Mutating a nanobody against a Mogibacterium acetyltransferase

The target is ribosomal-protein-alanine acetyltransferase from Mogibacterium.

Target sequence: MLDAVCNEASHVLVRTAEAEDLDAIYALDVATFAIPWSKDALHYDIVENDNSMVLAAEYDGEFAGYADIWTVLDEADLNSIAVSGEFRRRGIGKAVIMSMIRRLEAGGVYTINLEVRASNEPAIWLYKKCGFTECGVRPGYYLDNGEDALIMKRETGDYASE

Starting nanobody, numbered sequentially along the chain: EVQLVESGGGLVKPGGSLRLSCAASGRTLSTYLMAWFRQAPGKEREFVSAINSDGSTYYADSVKGRFTISRDNAKNSLYLQMNSLRAEDTAVYYCAAERYGSGRGTLRGIAYWGQGTLVTVSS

Here is the predicted structure of the unmutated complex.
């Protein structure tokens, strides 16, 4: 398990999720998304899926967020990221994204992709601050209301050509 | 491994009703989100309706109040009851299912597609 890299001067700890985190992650997922993942799907990604990385975020020792990432070869997809409403505006989202990036790059990933609702300007702005750029649109992508997705991508500078 | 086979398409007059079925095989899909899509000639495939594993249902605005999605987990089957049919409902209708442990009700999460059944609404 990789320890959090910025714990000494920070209220936010980002660590690999474990089976004990499942209930908190599932509860947050249900509270956050229009169509939540099943608990079994989250459990599989936390403990069994060799192609996944699930991160848990804590704020002063309390569960505050998570992210679910899949990798194939040198590419990764950020499938899901959520921060608890109680802990918003404390830099947790950025901390999770930056921890994800450092871990993925250390593992040889050069391209990170995501989809985001076209209407979610705060998330889009945060991803841009973390080095993601817009690269496409998927019309009617979200099946709860038919909203378009903005496709965003981050490539590492020196490593993007590989 | 998962196969989805639609049936129940046909010719029906405006205002009529039709019930589509989708039989799933190869894997029990009771824990999956399942959905209906349709594609009219010359148009993009579009979302019609979805049902999640917990029974929650979702509908495109164009079909709300007229179409009802349901599933029978014992028969591993998905249904679409279509009432008050209109000419613009003419399309090939596709059954679809998410990959287990993927997708959040998005097109990217759909891993399995049927071959489609044609519905024609015409005078």
């Amino acid at each position: 398990m990789l320890d959090a890299v910025c714990n000494e001067a920070s209220h936010v700890l980002v660590r690999t999720a474990e089976a004990e985190d499942l209930d908190a992650i599932y509860a947050l997922d249900v509270a956050t998304f229009a169509i939540p993942w099943s608990k079994d799907a989250l459990h599989y990604d936390i403990v069994e899926n060799d192609n996944s990385m699930v991160l848990a975020a804590e704020y002063d020792g309390e569960f505050a967020g998570y992210a679910d990432i899949w990798t194939v070869l040198d590419e990764a997809d950020l499938n899901s990221i959520a921060v608890s409403g109680e802990f918003r505006r404390r830099g947790i989202g950025k901390a999770v994204i930056m921890s994800m990036i450092r871990r993925l790059e250390a593992g040889g990933v050069y391209t990170i992709n995501l989809e985001v609702r076209a209407s979610n300007e705060p998330a889009i702005w945060l991803y841009k601050k973390c080095g993601f750029t817009e690269c496409g649109v998927r019309p009617g992508y979200y099946l709860d209301n038919g909203e378009d997705a903005l496709i965003m991508k981050r490539e590492t500078g020196d490593y993007a050509s590989e | 491994e998962v196969q989805l086979v639609e049936s129940g398409g046909g010719l029906v007059k405006p205002g009529g009703s039709l019930r589509l079925s989708c039989a799933a095989s190869g894997r029990t899909l009771s824990t999956y989100l399942m959905a209906w899509f349709r594609q009219a000639p010359g148009k993009e495939r579009e979302f019609v309706s979805a049902i999640n594993s917990d029974g929650s249902t979702y509908y495109a605005d164009s079909v709300k109040g007229r179409f009802t999605i349901s599933r029978d987990n014992a028969k591993n089957s998905l249904y679409l009851q279509m009432n008050s049919l209109r000419a613009e409902d003419t399309a090939v209708y596709y059954c679809a299912a998410e990959r287990y442990g993927s997708g959040r009700g998005t097109l990217r999460g759909i891993a399995y597609w049927g071959q489609g059944t044609l519905v024609t609404v015409s005078s």

All structures and binding outcomes here are computed predictions, not experimental measurements.

1. Problem: In the binder's CDR3, Y100 has no lasting target contact, while R104 forms a salt bridge with target D29, lies against F33 and W37, and hydrogen-bonds to S80. Determine whether predicted binding rises after Y100N/R104G. Solution: Yes, it rises sharply, and this variant becomes the baseline. G104 only grazes target I35 and W37, but the backbones of binder N100 and G101 now hydrogen-bond to target S38. Glycine may let the loop settle closer, though neither mutation is tested alone.

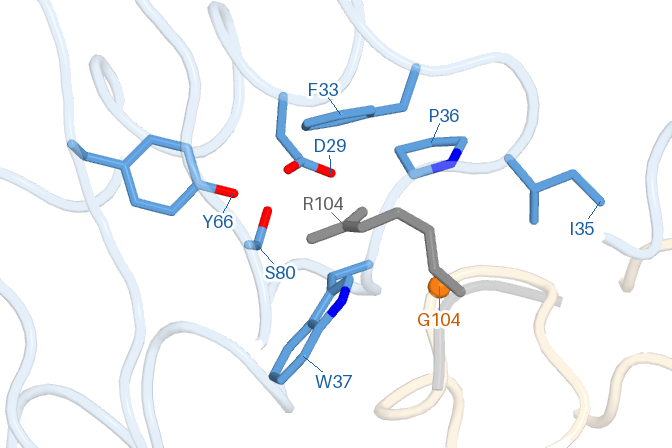
R104G near target D29, F33, W37 and S80, with the old side chain gray, the new residue orange and target residues blue. Only one of the repeated predictions is pictured each time, with dashes for its possible hydrogen bonds; the text follows the consensus of the predictions, so the two can differ.

2. Problem: Binder T31, in CDR1, has no stable partner, and G104 brushes target I35 and W37. Summarise the binding consequence of T31N/G104R. Solution: Predicted binding is greatly reduced, so the baseline stays. N31 finds no partner either. Arginine regains its contacts and adds target Y66, but both bonds to target S38 vanish, as does binder I110's contact with target L143. A long side chain at 104 seems to cost the surrounding loop more than it contributes.

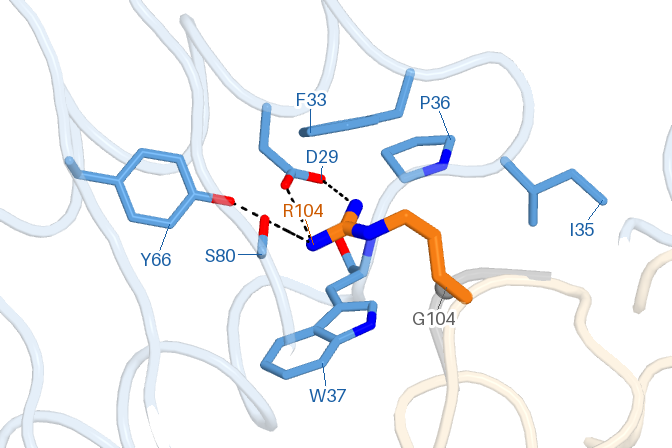
G104R beside target D29, F33, W37, Y66 and S80.

3. Problem: Binder R108, in CDR3, rests against target D77 and Y141, hydrogen-bonds to N79 and Y141, and forms a salt bridge with E115. Would R108K be a step backward? Solution: No, it is a predicted step forward and is carried on. Lysine keeps the bonds to target N79 and E115 and still lies against Y141. Its smaller charged tip may fit this acidic patch more comfortably, although the contacts alone do not explain the gain.

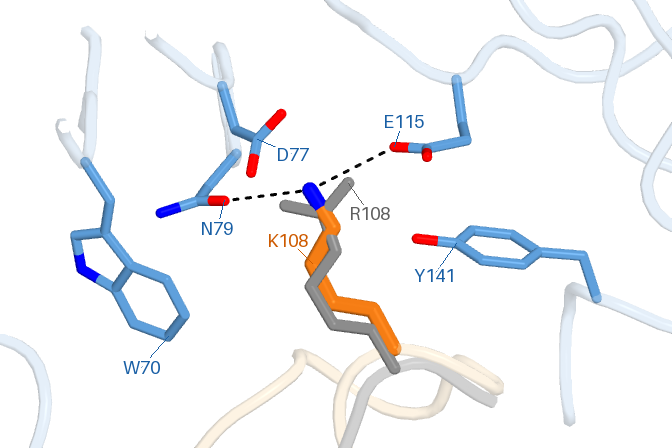
R108K among target D77, N79, E115 and Y141.

4. Problem: Binder Y58, in CDR2, hydrogen-bonds to the backbone of target A34 and touches I35 and D144. Binder G101 shares a backbone hydrogen bond with target S38. Is Y58F/G101Y an improvement or a regression? Solution: A large predicted regression, and it is discarded. The binder can no longer be placed reliably. A bulky ring at 101 could obstruct the approach to target S38, but this variant cannot separate the two mutations.

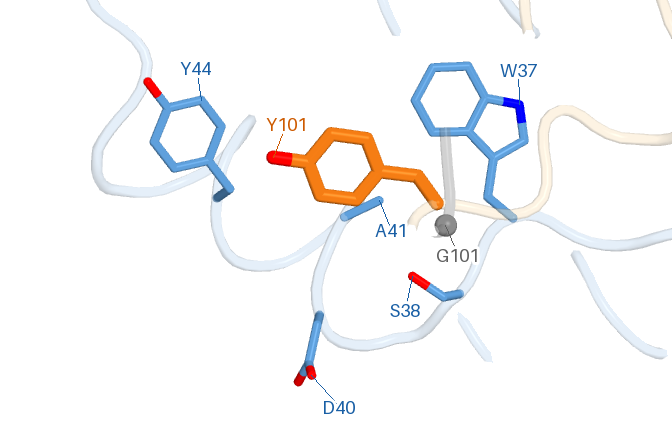
G101Y overlaid on the baseline's pose, near target W37, S38, D40 and A41.

5. Problem: Binder Y32, in CDR1, makes no persistent contact, while Y58 engages target A34, I35 and D144. Should Y32Q/Y58F be considered a downgrade? Solution: No, it is a predicted upgrade and the new baseline. Q32 stays unengaged. F58 gives up the hydrogen bond but sits against all three target residues, suggesting that the ring matters more than the hydroxyl. Either mutation could supply the gain, and G101Y now looks the likelier cause of variant 4's loss.

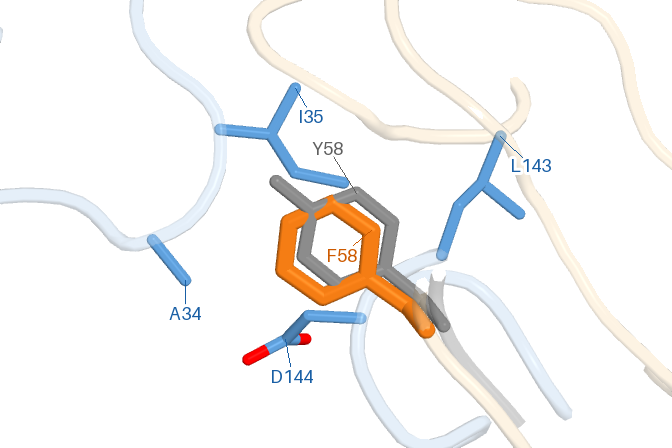
Y58F beside target A34, I35 and D144.

6. Problem: Binder F58 covers target A34, I35 and D144, and binder S102, in CDR3, meets target W37 and W70. What would you expect from F58L/S102D? Solution: Expect much weaker binding, leaving the baseline in place. L58 no longer reaches target A34, and the binder's framework F47 loses target N145 and G146. D102 still touches both tryptophans. Thinner packing at 58, a charge against aromatic rings, or both may be responsible.

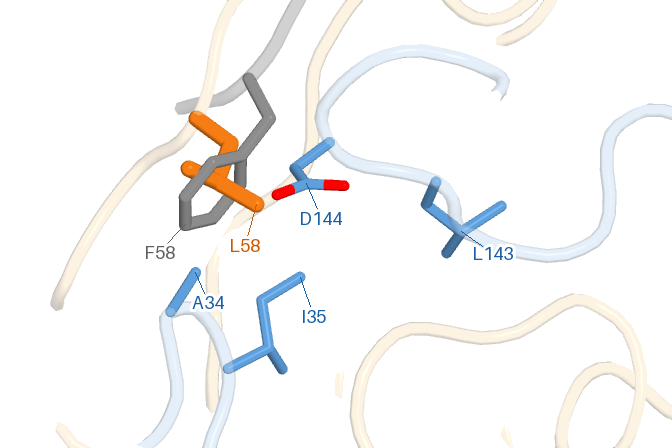
F58L with target A34, I35, L143 and D144.

7. Problem: Binder F58 lies against target A34, I35 and D144, while binder G105, in CDR3, pairs backbone to backbone with target L143. Determine whether predicted binding rises after F58Y/G105L. Solution: No, it falls, and the variant is dropped. L105 keeps the backbone bond and touches target L143 and D144, but the binder shifts, putting Y58 against target I35 and P36. Despite new contacts elsewhere, binder L33 loses target I35, and binder F47 loses target L143 and N145. Leucine's bulk may force the move.

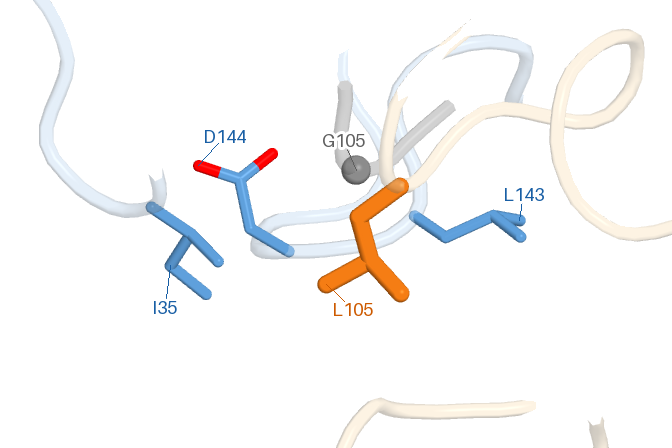
G105L near target I35, L143 and D144.

8. Problem: Binder G104 skims target I35, P36 and W37. Summarise the binding consequence of G104K. Solution: Predicted binding is reduced, so glycine stays. Lysine reaches target W37 and S80, but binder S102 parts from target W70. This single mutation supports the idea that a side chain at 104 disturbs the way its neighbours sit.

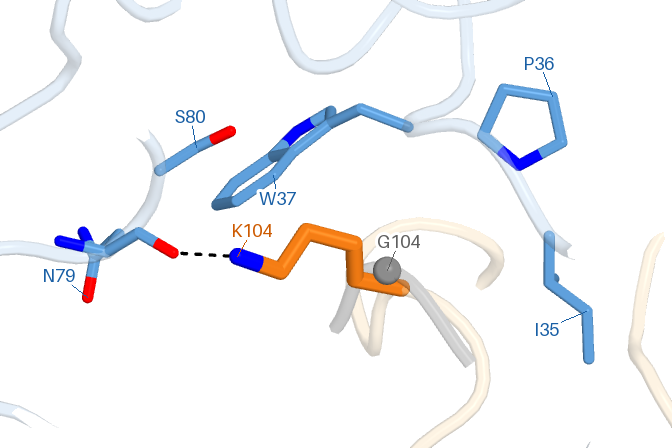
G104K beside target I35, P36, W37 and S80.

9. Problem: Binder A50, in CDR2, just reaches target L143, and binder T106, in CDR3, leans on target Y141 and Y142. Would A50V/T106F be a step backward? Solution: Yes, modelled binding worsens greatly, and neither mutation is kept. V50 lightly touches target I35 and L143, and F106 retains both tyrosines. However, binder K108 loses its bond to target N79, and binder G101 bonds differently to target S38. The larger ring may distort CDR3, though valine could share the blame.

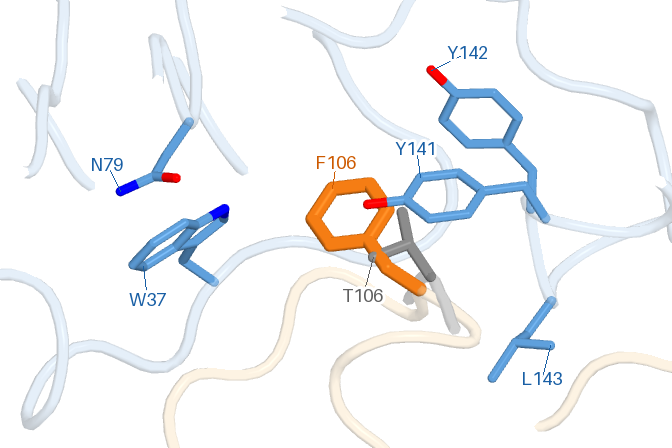
T106F near target N79, Y141, Y142 and L143.

10. Problem: Binder F58 contacts target A34, I35 and D144, and binder T106 contacts target Y141 and Y142. Is F58E/T106M an improvement or a regression? Solution: A severe predicted regression, so the baseline holds. No dependable bound arrangement emerges. Glutamate might be repelled by target D144, and methionine might crowd the loop, but both ideas are conjecture.

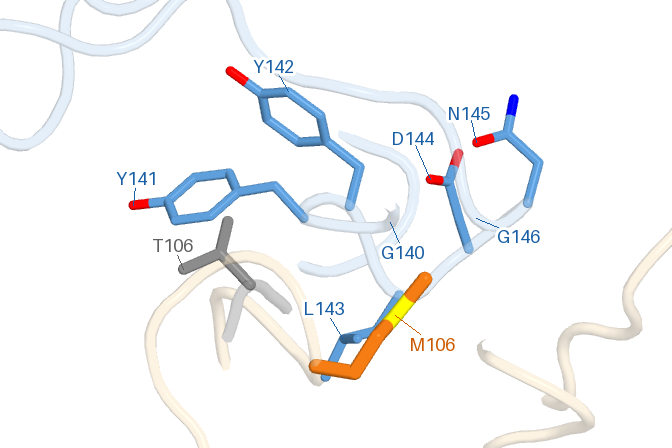
T106M overlaid on the baseline's pose, near target Y141, Y142, L143 and D144.

11. Problem: Binder G104 grazes target I35, P36 and W37. In the current baseline, binder K108 forms its salt bridge with target D77, hydrogen-bonds to N79 and rests on Y141. Should G104E/K108N be considered a downgrade? Solution: Yes, a large predicted downgrade, and it is set aside. E104 touches target W37, while N108 keeps only target Y141. Binder G101 loses its backbone bond to target S38, and binder S102 loses both tryptophans. Filling position 104 and removing the positive charge may both hurt.

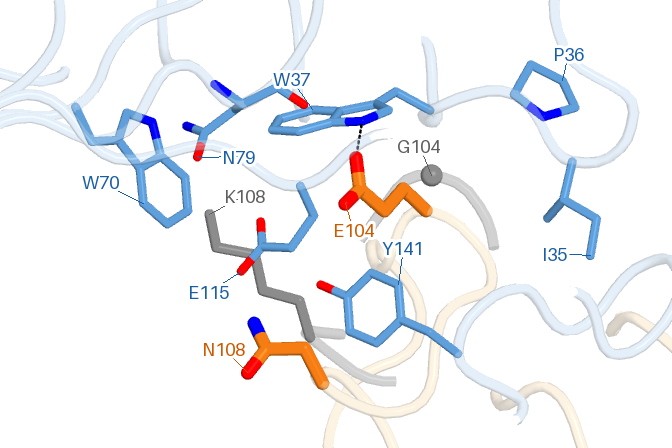
G104E/K108N among target W37, W70, N79, E115 and Y141.

12. Problem: Binder F58 sits against target A34, I35 and D144, and binder G104 lightly meets target I35, P36 and W37. What would you expect from F58H/G104V? Solution: Expect far weaker binding, with the baseline retained. H58 keeps target I35 and D144 but loses A34, and V104 makes only glancing contact with target I35 and W37. These small changes hardly explain the drop. Histidine's polarity or valine's restricted backbone may contribute.

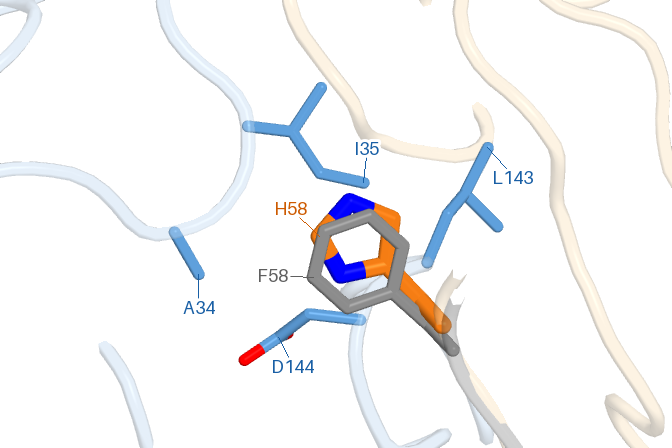
F58H beside target A34, I35 and D144.

13. Problem: Binder G109, in CDR3, has no consistent target contact. Determine whether predicted binding rises after G109A. Solution: No, it stays about flat, and the baseline keeps glycine. Alanine also lacks a partner. The backbone bond to target S38 passes from binder G101 to S102, and binder G104 gains one to target P36. Meanwhile, binder S102 loses target W70, and binder L107 loses target L143. The gains and losses plausibly cancel.

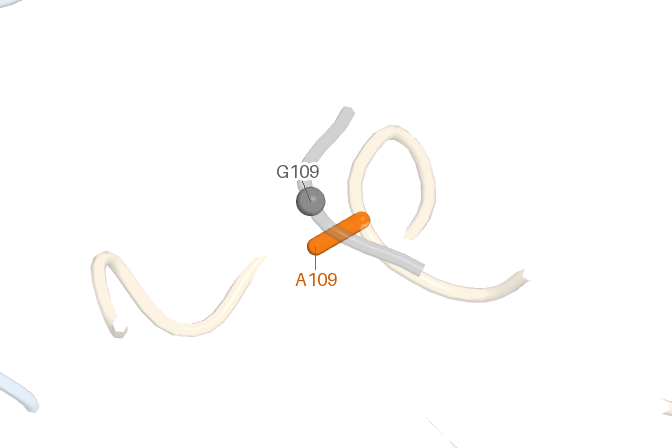
G109A, with no target residue near enough to draw.

14. Problem: Binder G105 shares a backbone hydrogen bond with target L143. Summarise the binding consequence of G105L alone. Solution: Predicted binding is greatly reduced, and the mutation is rejected. Leucine preserves that bond and meets target I35 and D144, but the binder shifts again. New contacts appear, including binder D54 with target Y26, while binder L33 and F47 lose the same partners as in variant 7. Leucine alone is therefore enough to move the modelled binder, probably because the original arrangement leaves it no room.

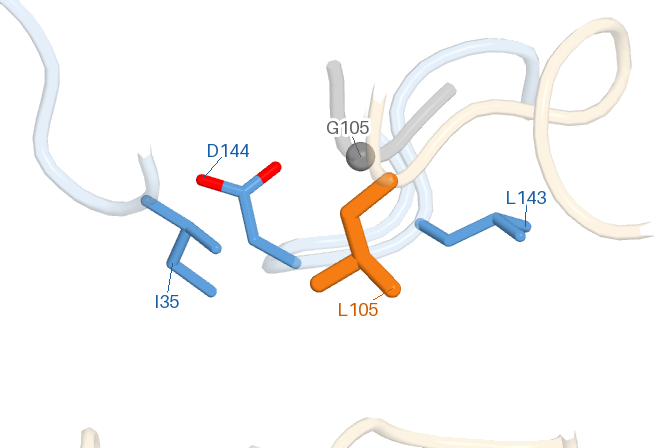
G105L as a single mutation, with target I35, L143 and D144.

15. Problem: Binder L33, in CDR1, rests on target I35, and binder N52, in CDR2, brushes target I35 and P36. Would L33M/N52W be a step backward? Solution: Yes, predicted binding worsens sharply, and the baseline stands. The modelled complex is too uncertain to reveal new contacts. Tryptophan may be too large for this spot, but methionine's part cannot be separated out.

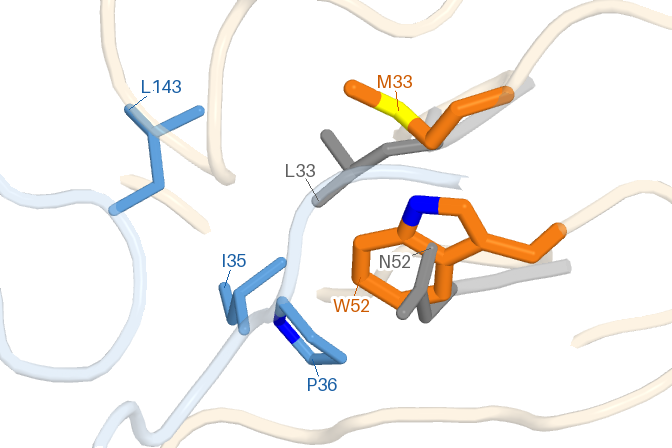
L33M/N52W near target I35, P36 and L143.

The best design overall is variant 5, which carries Y32Q/Y58F/Y100N/R104G/R108K and is predicted to bind far better than the starting nanobody.

Final sequence: EVQLVESGGGLVKPGGSLRLSCAASGRTLSTQLMAWFRQAPGKEREFVSAINSDGSTFYADSVKGRFTISRDNAKNSLYLQMNSLRAEDTAVYYCAAERNGSGGGTLKGIAYWGQGTLVTVSS

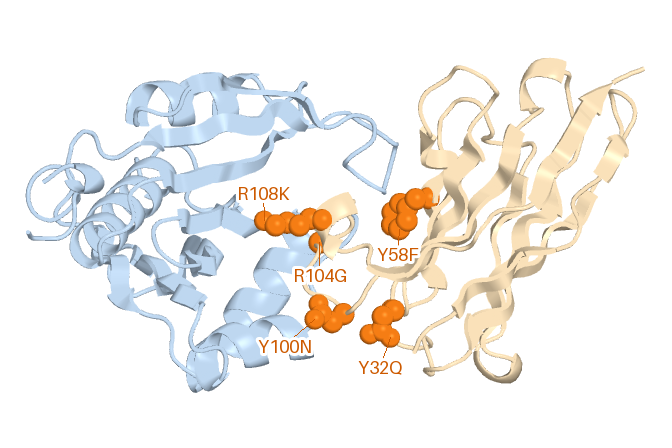
The whole final complex, with the target pale blue, the binder pale orange and side chains that differ from the start as orange spheres.

The predictions favor a CDR3 that lies close enough to bond through its backbone: binder G101 to target S38, binder G105 to target L143, and binder L107 to target Y141. Glycine is preferred at binder positions 104 and 105, and probably at 101. The best design also keeps compact, uncharged residues at 102 and 106, with serine against target W37 and W70 and threonine against target Y141 and Y142. At 108, a positive charge appears to suit target D77 and E115, and lysine does better than arginine.

Around that loop, the predictions favor hydrophobic packing: binder L33 on target I35, binder F37, F47 and I110 on target L143, and a phenyl ring at 58 across target A34, I35 and D144. Variants with leucine, histidine or glutamate at 58 all fare poorly, though each carries a second mutation. The clearest thing to avoid is added bulk at binder positions 104 and 105, where a side chain can win contacts of its own while predicted binding falls.